# An antibody Fv against a halobacterial output domain, swap by swap

A proline sits in a helical stretch of the Halobacterial output domain-containing protein, with an aspartate just before it and a pair of valines just after. This mix of charge and hydrocarbon is part of the site for our binder, an antibody Fv.

The target sequence: MSDNDIVGEVIEAIAQSDNMDASEVDFILADYIDPVVLEKLENMDDGIWEFTFRVSDHQVRLTHGGTIFIDGMKYKACSGKQK

The starting design: VH: QVQLVQSGAEVKKPGSSVKVSCKASGGTISNDVIHWVRQAPGQGLEWMGGIVASLDVIDYNQRFKGRVTITADESTSTAYMELSSLRSEDTAVYYCARLAVPDSDGEIRDYWGQGTLVTVSS VL: DIVMTQTPLSLSVTPGQPASISCRSSQSLFKKYFGNLLHWYLQKPGQSPQLLIYFVSNRYSGVPDRFSGSGSGTDFTLKISRVEAEDVGVYYCMQVVQSPYTFGQGTKLEIK

Backbone model:
């Protein structure tokens, strides 16, 4: 699992925070954040930025370089852990 | 509750530029995409580009790249679209819009400006 | 670019009759975790476009229940169960899957 799109990474981060598999989540991201905004973040070039939004009962913070925080805790991707 | 109010109609000569403003009242534009859409007389809708002001992230339809510049000023909650090297084909109504997105209360909201007619004539 | 094709481009309907508008996309509008990212707009004469249906089948606030949307992937339909005089205007589908965001050509609905 190399670079997933930012949407998939957010879903996996939330699922991990809830001790669930990503396929088990029962929310729809469109209820919480504009999918167009996430597409733009995914395609951003270098720069320093931070974007915070809520999904269900979680606070999600995205930063440049692809780092994700769920409720203040840094998310570590499963494939990233091995490397 | 949020309204998008655009600058007034303009008459321009070929080769000049026009800058249309779009001010959000009753809210902010910081974290939303402000889209720009135009409609030539009797024609359909054509997406020109959009901006996320807080991120200074701008996306252009390739058809307009090189002639269109989209900017925003967060302090005034105003987005701008500037189209340069105007031609008669650029005669159109220009809209700004915040399309089908959740507001803070969880409700999906969709807002369009009233439109700005730009007429390009020799 | 995703090409959005509407049929018919023009529709003349007797009040009280149903109407149906098709929108087809050149690529799937499905985005994992979001669903199908398609909206329907109505532009009444002299007005800005107004949202009718978002994400295929959700009626926007204030839109009568005689309007409904359905479809998935590349095939989408807007239906009006009983057309009324206030429904006159041009209907557009729009995809928000990927840039550049694109509209269908529009379907002009008139009352006979």

Every structure and binding change here is a computational prediction, and none has been observed in an experiment. Binder residues carry VH or VL and are numbered sequentially along each chain, rather than by an antibody scheme. Residues without a chain label belong to the target. Each step is made on the running best and compared with it.

## CDR-H3 at D31

Step 1 is VH P102R, replacing a proline that rests against D31, Y32 and I33. My guess, from the prediction, is that this swap greatly strengthens binding, and it becomes part of the running best.

The arginine keeps touching D31 and Y32, and forms both a salt bridge and a backbone-to-backbone hydrogen bond with D31. Pairing opposite charges probably helps, as may the backbone NH that proline lacks. The whole pose also shifts, with VH N31 gaining a hydrogen bond to the T52 backbone, so the benefit may not all be local.

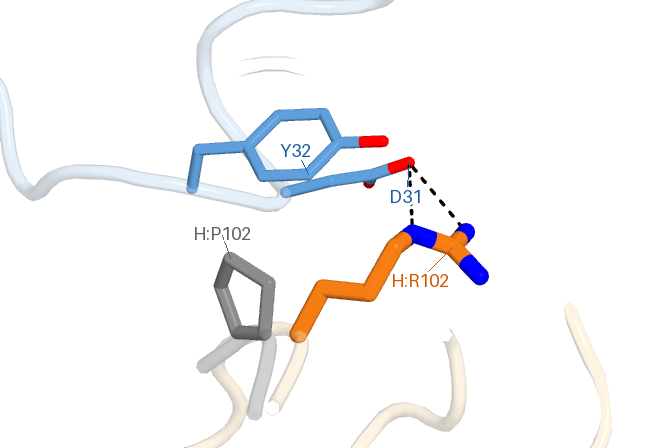
VH P102R beside D31 and Y32, with the old binder laid onto the new pose, the old side chain gray, the new one orange and target residues blue. The close-ups each come from a single predicted structure, whose polar contacts are dashed; the description keeps to bonds found in a majority of the models.

## CDR-L1 at P35

Step 2, VL L37I, changes a leucine that lies against P35. Carrying it, the modelled complex appears far less stable than the running best, so the leucine stays. Isoleucine still touches P35, while CDR-H2 contacts rearrange around K40. Branching closer to the backbone may fit poorly here, though the contacts do not explain so large a loss.

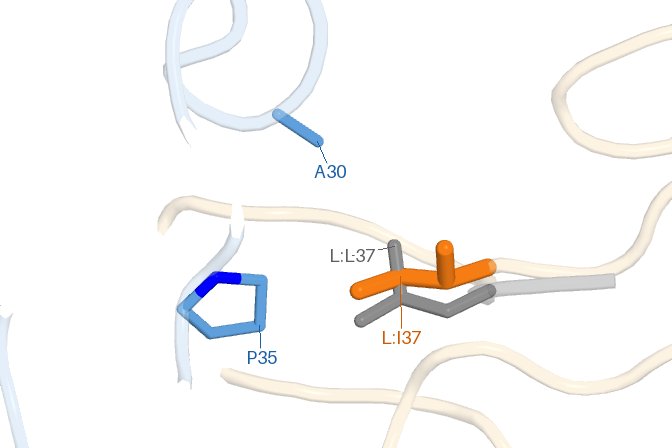
VL L37I with A30 and P35.

## CDR-H2 between helix and strand

Step 3 combines VH L55H and VH D56S. The leucine contacts L41 and F51, and the aspartate only grazes K40. The likely effect of the pair is that predicted binding gets much weaker, and neither is kept.

Histidine holds on to F51 and hydrogen bonds to the E50 backbone but leaves L41, while serine finds no lasting partner. A polar ring may be a poor match for this hydrophobic patch, but the two swaps cannot be judged separately.

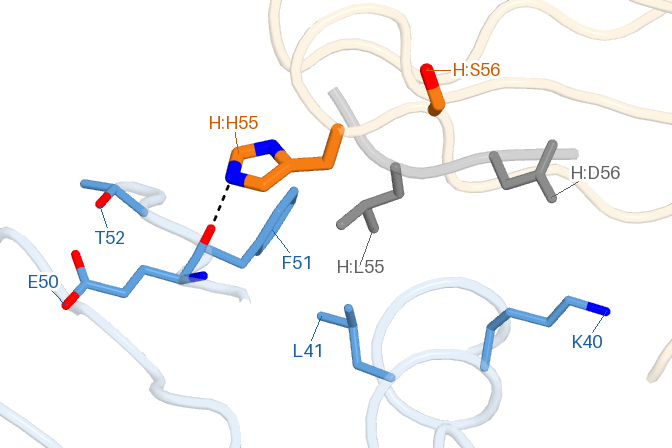
VH L55H and VH D56S with K40, L41, E50, F51 and T52.

Step 4 pairs VH L55V with VH V57L. Going in, VH L55 touches L41 and F51, and VH V57 hydrogen bonds to K40 through its backbone. The prediction is that these swaps may render the binder more potent at binding than the running best, and both are carried forward.

The new valine meets L41, W49 and F51, and the new leucine spans V37, K40, L41 and M44. VH D59 also regains a salt bridge with K40. Redistributing hydrophobic bulk plausibly improves the fit, although the credit belongs to the pair.

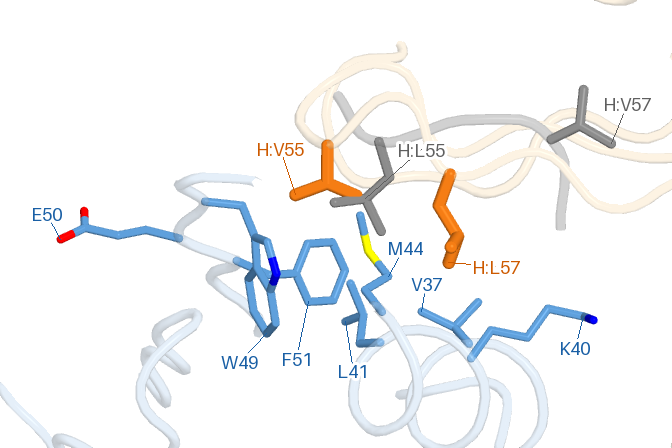
VH L55V and VH V57L with V37, K40, L41, M44, W49 and F51.

## The CDR3 loops from D31 to V36

Step 5, VL Y101N, replaces a tyrosine that hydrogen bonds to D34 and leans on V36. My guess is that the swap leaves predicted binding about unchanged, and it is not adopted. Asparagine makes no steady contact, which suggests that the tyrosine's interactions add little on balance.

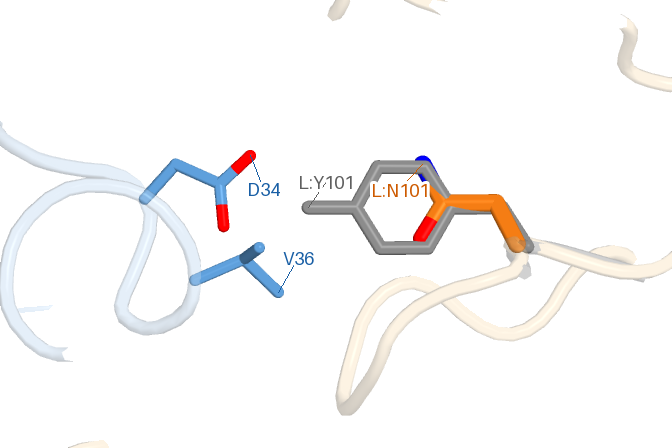
VL Y101N with D34 and V36.

Step 6 is VH I108Y, at an isoleucine touching D31. With this swap, the computed complex appears less stable than the running best, so isoleucine remains. Tyrosine touches the same residue and gains nothing. Its bulk may be awkward, but the contacts give no clear cause.

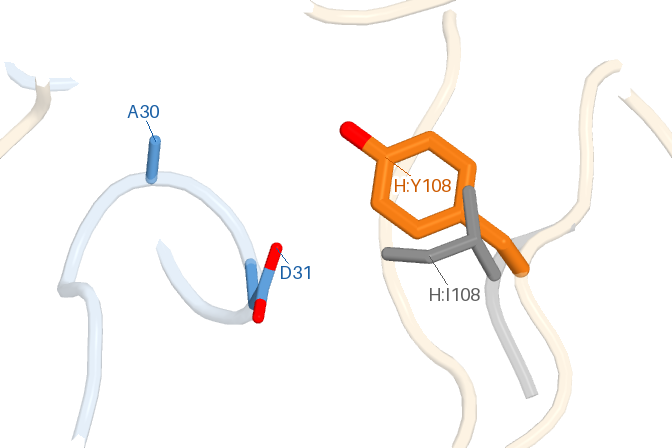
VH I108Y with A30 and D31.

## CDR-L1 around P35

Step 7, VL L37A, returns to the leucine against P35. The likely effect is that modelled binding gets much weaker, and the swap is dropped. Alanine no longer reaches the proline, and nearby VL F34 loses touch with I33. Since isoleucine also fares badly, the position seems to need leucine's shape as well as its reach.

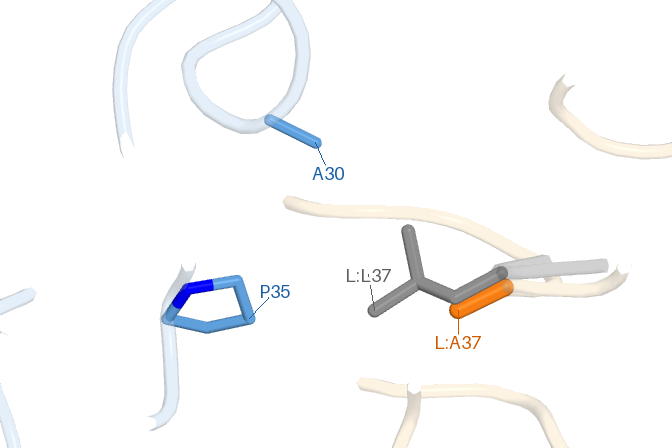
VL L37A with A30 and P35.

Step 8 is VL F34Y, on a phenylalanine nestled among V7, L29, A30, I33 and P35. The swap may render the binder less potent in predicted binding, so the running best stands. Tyrosine keeps those neighbours except I33. A hydroxyl is costly to pull out of water, and these mostly nonpolar surroundings probably offer little in return.

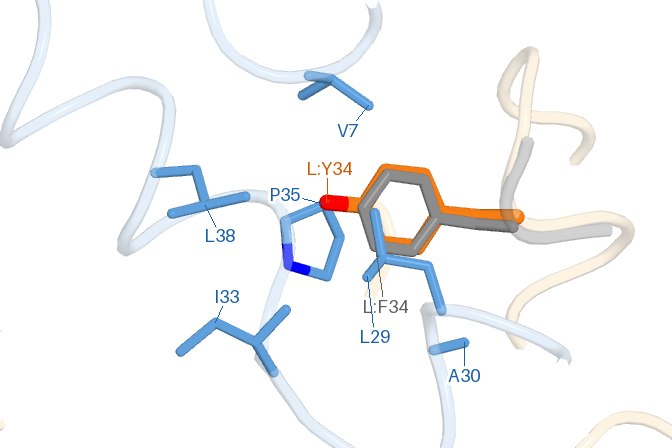
VL F34Y with V7, L29, A30, I33, P35 and L38.

## Along the helix from P35 to L41

Step 9, VH L57E, puts glutamate in place of the leucine lying across V37, K40, L41 and M44. Going by the model, my guess is that this sharply weakens binding, and leucine is retained. Only the K40 contact survives, with no salt bridge from the glutamate. One nearby lysine apparently cannot make an otherwise hydrophobic surface suit an acid.

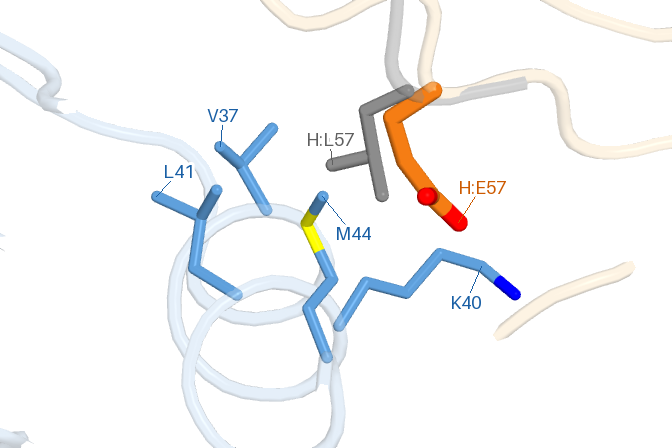
VH L57E with V37, K40, L41 and M44.

Step 10 is VL V96H, at a valine that just brushes P35. Carrying histidine, the predicted complex appears far less stable than the running best, and the swap is set aside.

Histidine presses against D34 and hydrogen bonds to it, and VH V33 also reaches D34, while VL F34 loses I33. The larger ring may crowd this part of the interface. A new hydrogen bond does not necessarily repay what it disturbs.

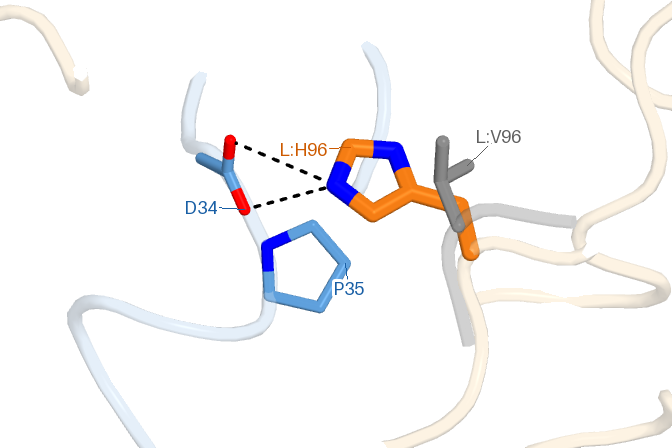
VL V96H with D34 and P35.

## CDR-H3 at R54

Step 11, VH S104E, changes a serine at the edge of contact with R54. The likely effect is that computed binding gets neither stronger nor weaker, so serine stays. Glutamate lies against R54 without forming a salt bridge, and mere proximity of opposite charges seems to be worth little here.

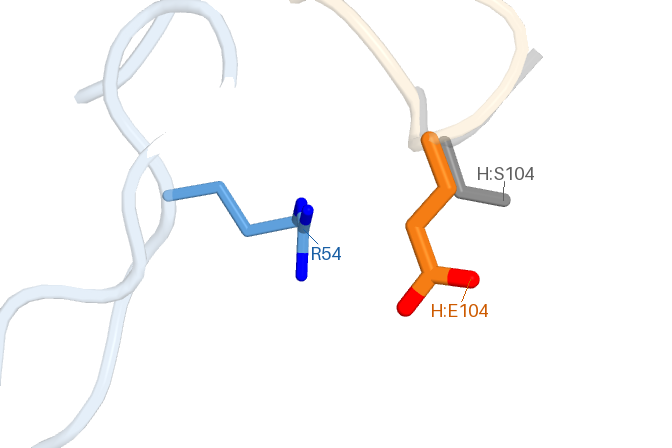
VH S104E with R54.

## The VL aromatic rings

Step 12 is VL F55Y, at a CDR-L2 phenylalanine resting on A30. In the model, this may render the binder far less potent at binding than the running best, and it is not kept. Tyrosine stays on A30 and hydrogen bonds to its backbone, but VL F34 again loses I33. Accommodating the hydroxyl may unsettle the neighbouring packing, though the size of the loss is hard to explain.

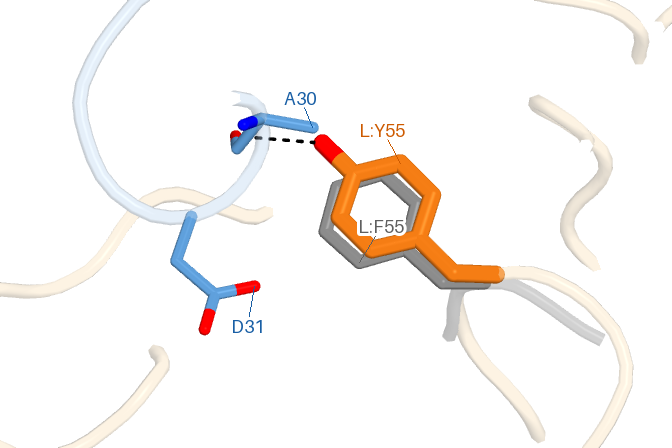
VL F55Y with A30 and D31.

Step 13 combines VL Y33I and VL Y101W. The first tyrosine covers V7, G8 and I11, while the second touches V36 and hydrogen bonds to D34. My guess is that the pair greatly weakens predicted binding, and both tyrosines remain.

The model cannot place this variant reliably, so there are no new contacts to interpret. Losing the flat ring at VL 33 could be responsible, as could the extra bulk at VL 101, or both.

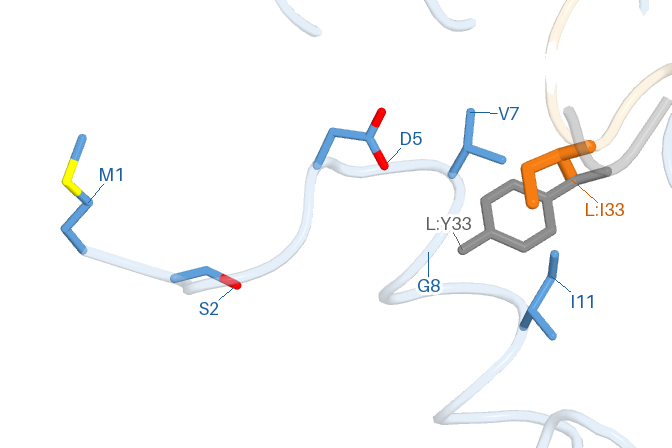
VL Y33I with M1, S2, D5, V7, G8 and I11.

## CDR-H2 at K40

Step 14, VH L57G, removes the side chain spanning V37, K40, L41 and M44. Carrying glycine, the modelled complex appears much less stable than the running best, which keeps its leucine. Glycine has no steady contact, and a new hydrogen bond from the VH I58 backbone to K40 apparently cannot compensate. Together with the glutamate result, this points to a need for hydrophobic coverage.

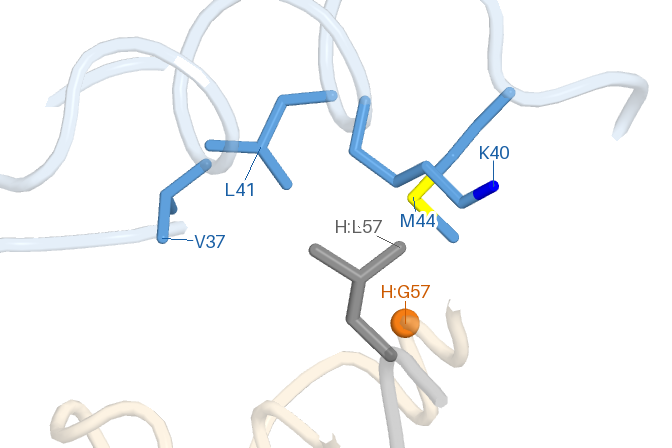
VH L57G with V37, K40, L41 and M44.

## The CDR3 loops around D34 and V36

Step 15 is VH V101K, at a valine that touches Y32. The likely effect is that predicted binding gets stronger, and the swap joins the running best.

Lysine runs along Y32 and I33, hydrogen bonds to the A30 backbone and forms a salt bridge with D34. A few contacts elsewhere go, including the hydrogen bond from VL Y101 to D34. A long hydrocarbon stem with a positive tip probably suits this stretch, where nonpolar side chains sit between acids.

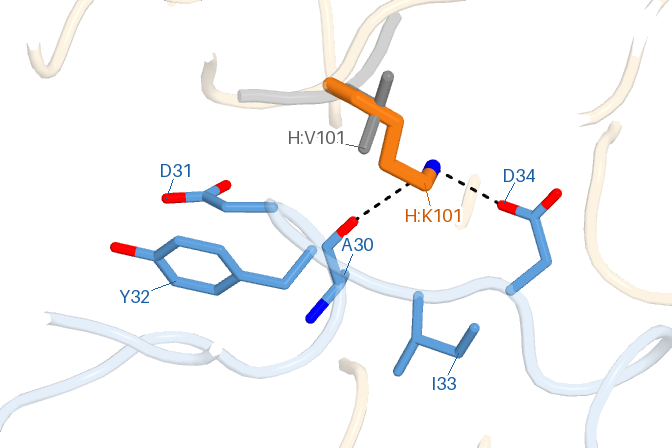
VH V101K with A30, D31, Y32, I33 and D34.

Step 16, VL Y101G, removes a tyrosine that now touches only V36. The swap may leave the binder about as potent in predicted binding as the running best, and it is not taken up. Glycine loses that contact, another sign that the ring contributes little.

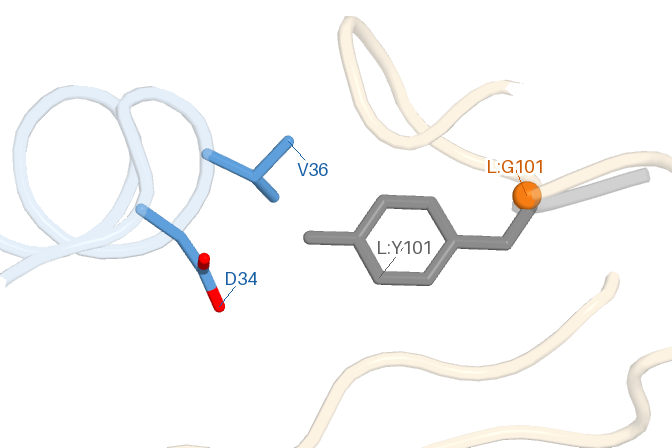
VL Y101G with D34 and V36.

Step 17 is VL S99W, at a serine that hardly reaches V36. My guess is that it leaves modelled binding essentially unchanged, so serine is kept. Tryptophan covers V36 and K40, and some earlier contacts return, but VH L57 loses V37 and M44, and VH K101 loses its hydrogen bond to A30. The gains and losses may cancel.

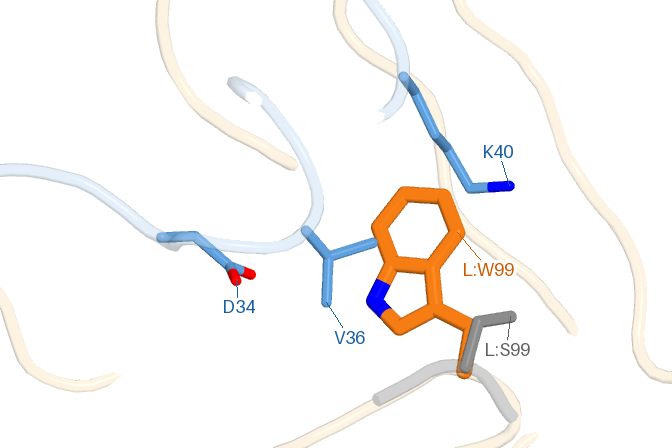
VL S99W with D34, V36 and K40.

Step 18, VL Y101T, again replaces the tyrosine on V36. Carrying threonine, the computed complex appears about as stable as the running best, which stays as it is.

Like asparagine and glycine, threonine makes no lasting contact. VH V52 picks up V37, while VH K101 loses its links to A30, I33 and D34. The contacts do not explain why this costs so little, a reason for caution in crediting the lysine's benefit to any one interaction.

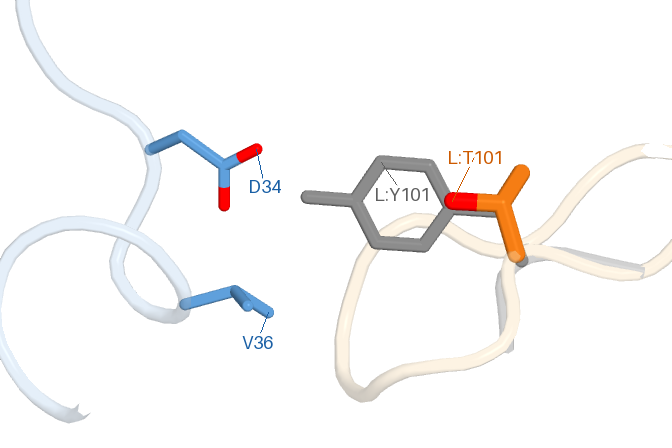
VL Y101T with D34 and V36.

## The whole interface

The overall best is the design from step 15, carrying VH L55V, VH V57L, VH V101K and VH P102R. It is predicted to bind far better than the start, and its interface is modelled with confidence.

Its sequence: VH: QVQLVQSGAEVKKPGSSVKVSCKASGGTISNDVIHWVRQAPGQGLEWMGGIVASVDLIDYNQRFKGRVTITADESTSTAYMELSSLRSEDTAVYYCARLAKRDSDGEIRDYWGQGTLVTVSS VL: DIVMTQTPLSLSVTPGQPASISCRSSQSLFKKYFGNLLHWYLQKPGQSPQLLIYFVSNRYSGVPDRFSGSGSGTDFTLKISRVEAEDVGVYYCMQVVQSPYTFGQGTKLEIK

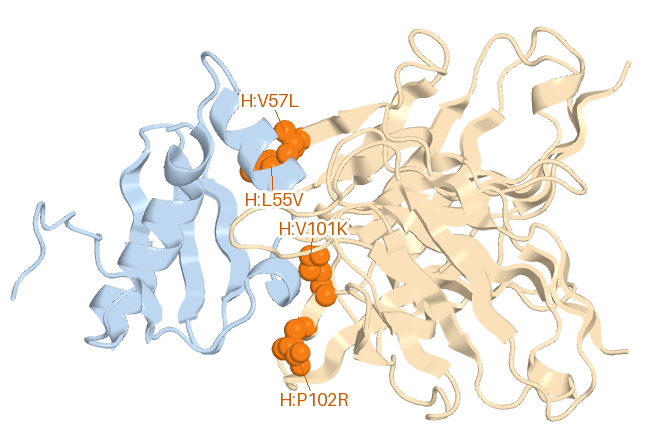
The whole final complex, with the target pale blue, the binder pale orange and the side chains that differ from the start as orange spheres.

For the acidic stretch around D31 and D34, the predictions favor long, positive side chains in CDR-H3: arginine at VH 102 and lysine at VH 101. For the hydrophobic surface of V37, L41, M44 and F51, they favor valine at VH 55 together with leucine at VH 57, while VH D59 pairs with K40 alongside.

On the VL side, they favor leucine at VL 37 against P35, and phenylalanines at VL 34 and VL 55 around A30. VL Y33 covers V7 and I11, though its own contribution is never isolated. VL 101 tolerates smaller residues, and the larger ones tried at VL 99 and VH 104 bring no predicted gain.

The predictions argue against shortening or rebranching VL L37, adding hydroxyls to VL F34 or VL F55, putting an acid or glycine at VH 57, and placing rings at VL 96 or VH 108. Overall, they favor positive charge facing the target's aspartates and closely fitted hydrocarbon on its nonpolar patches, without trading that fit for an extra hydrogen bond.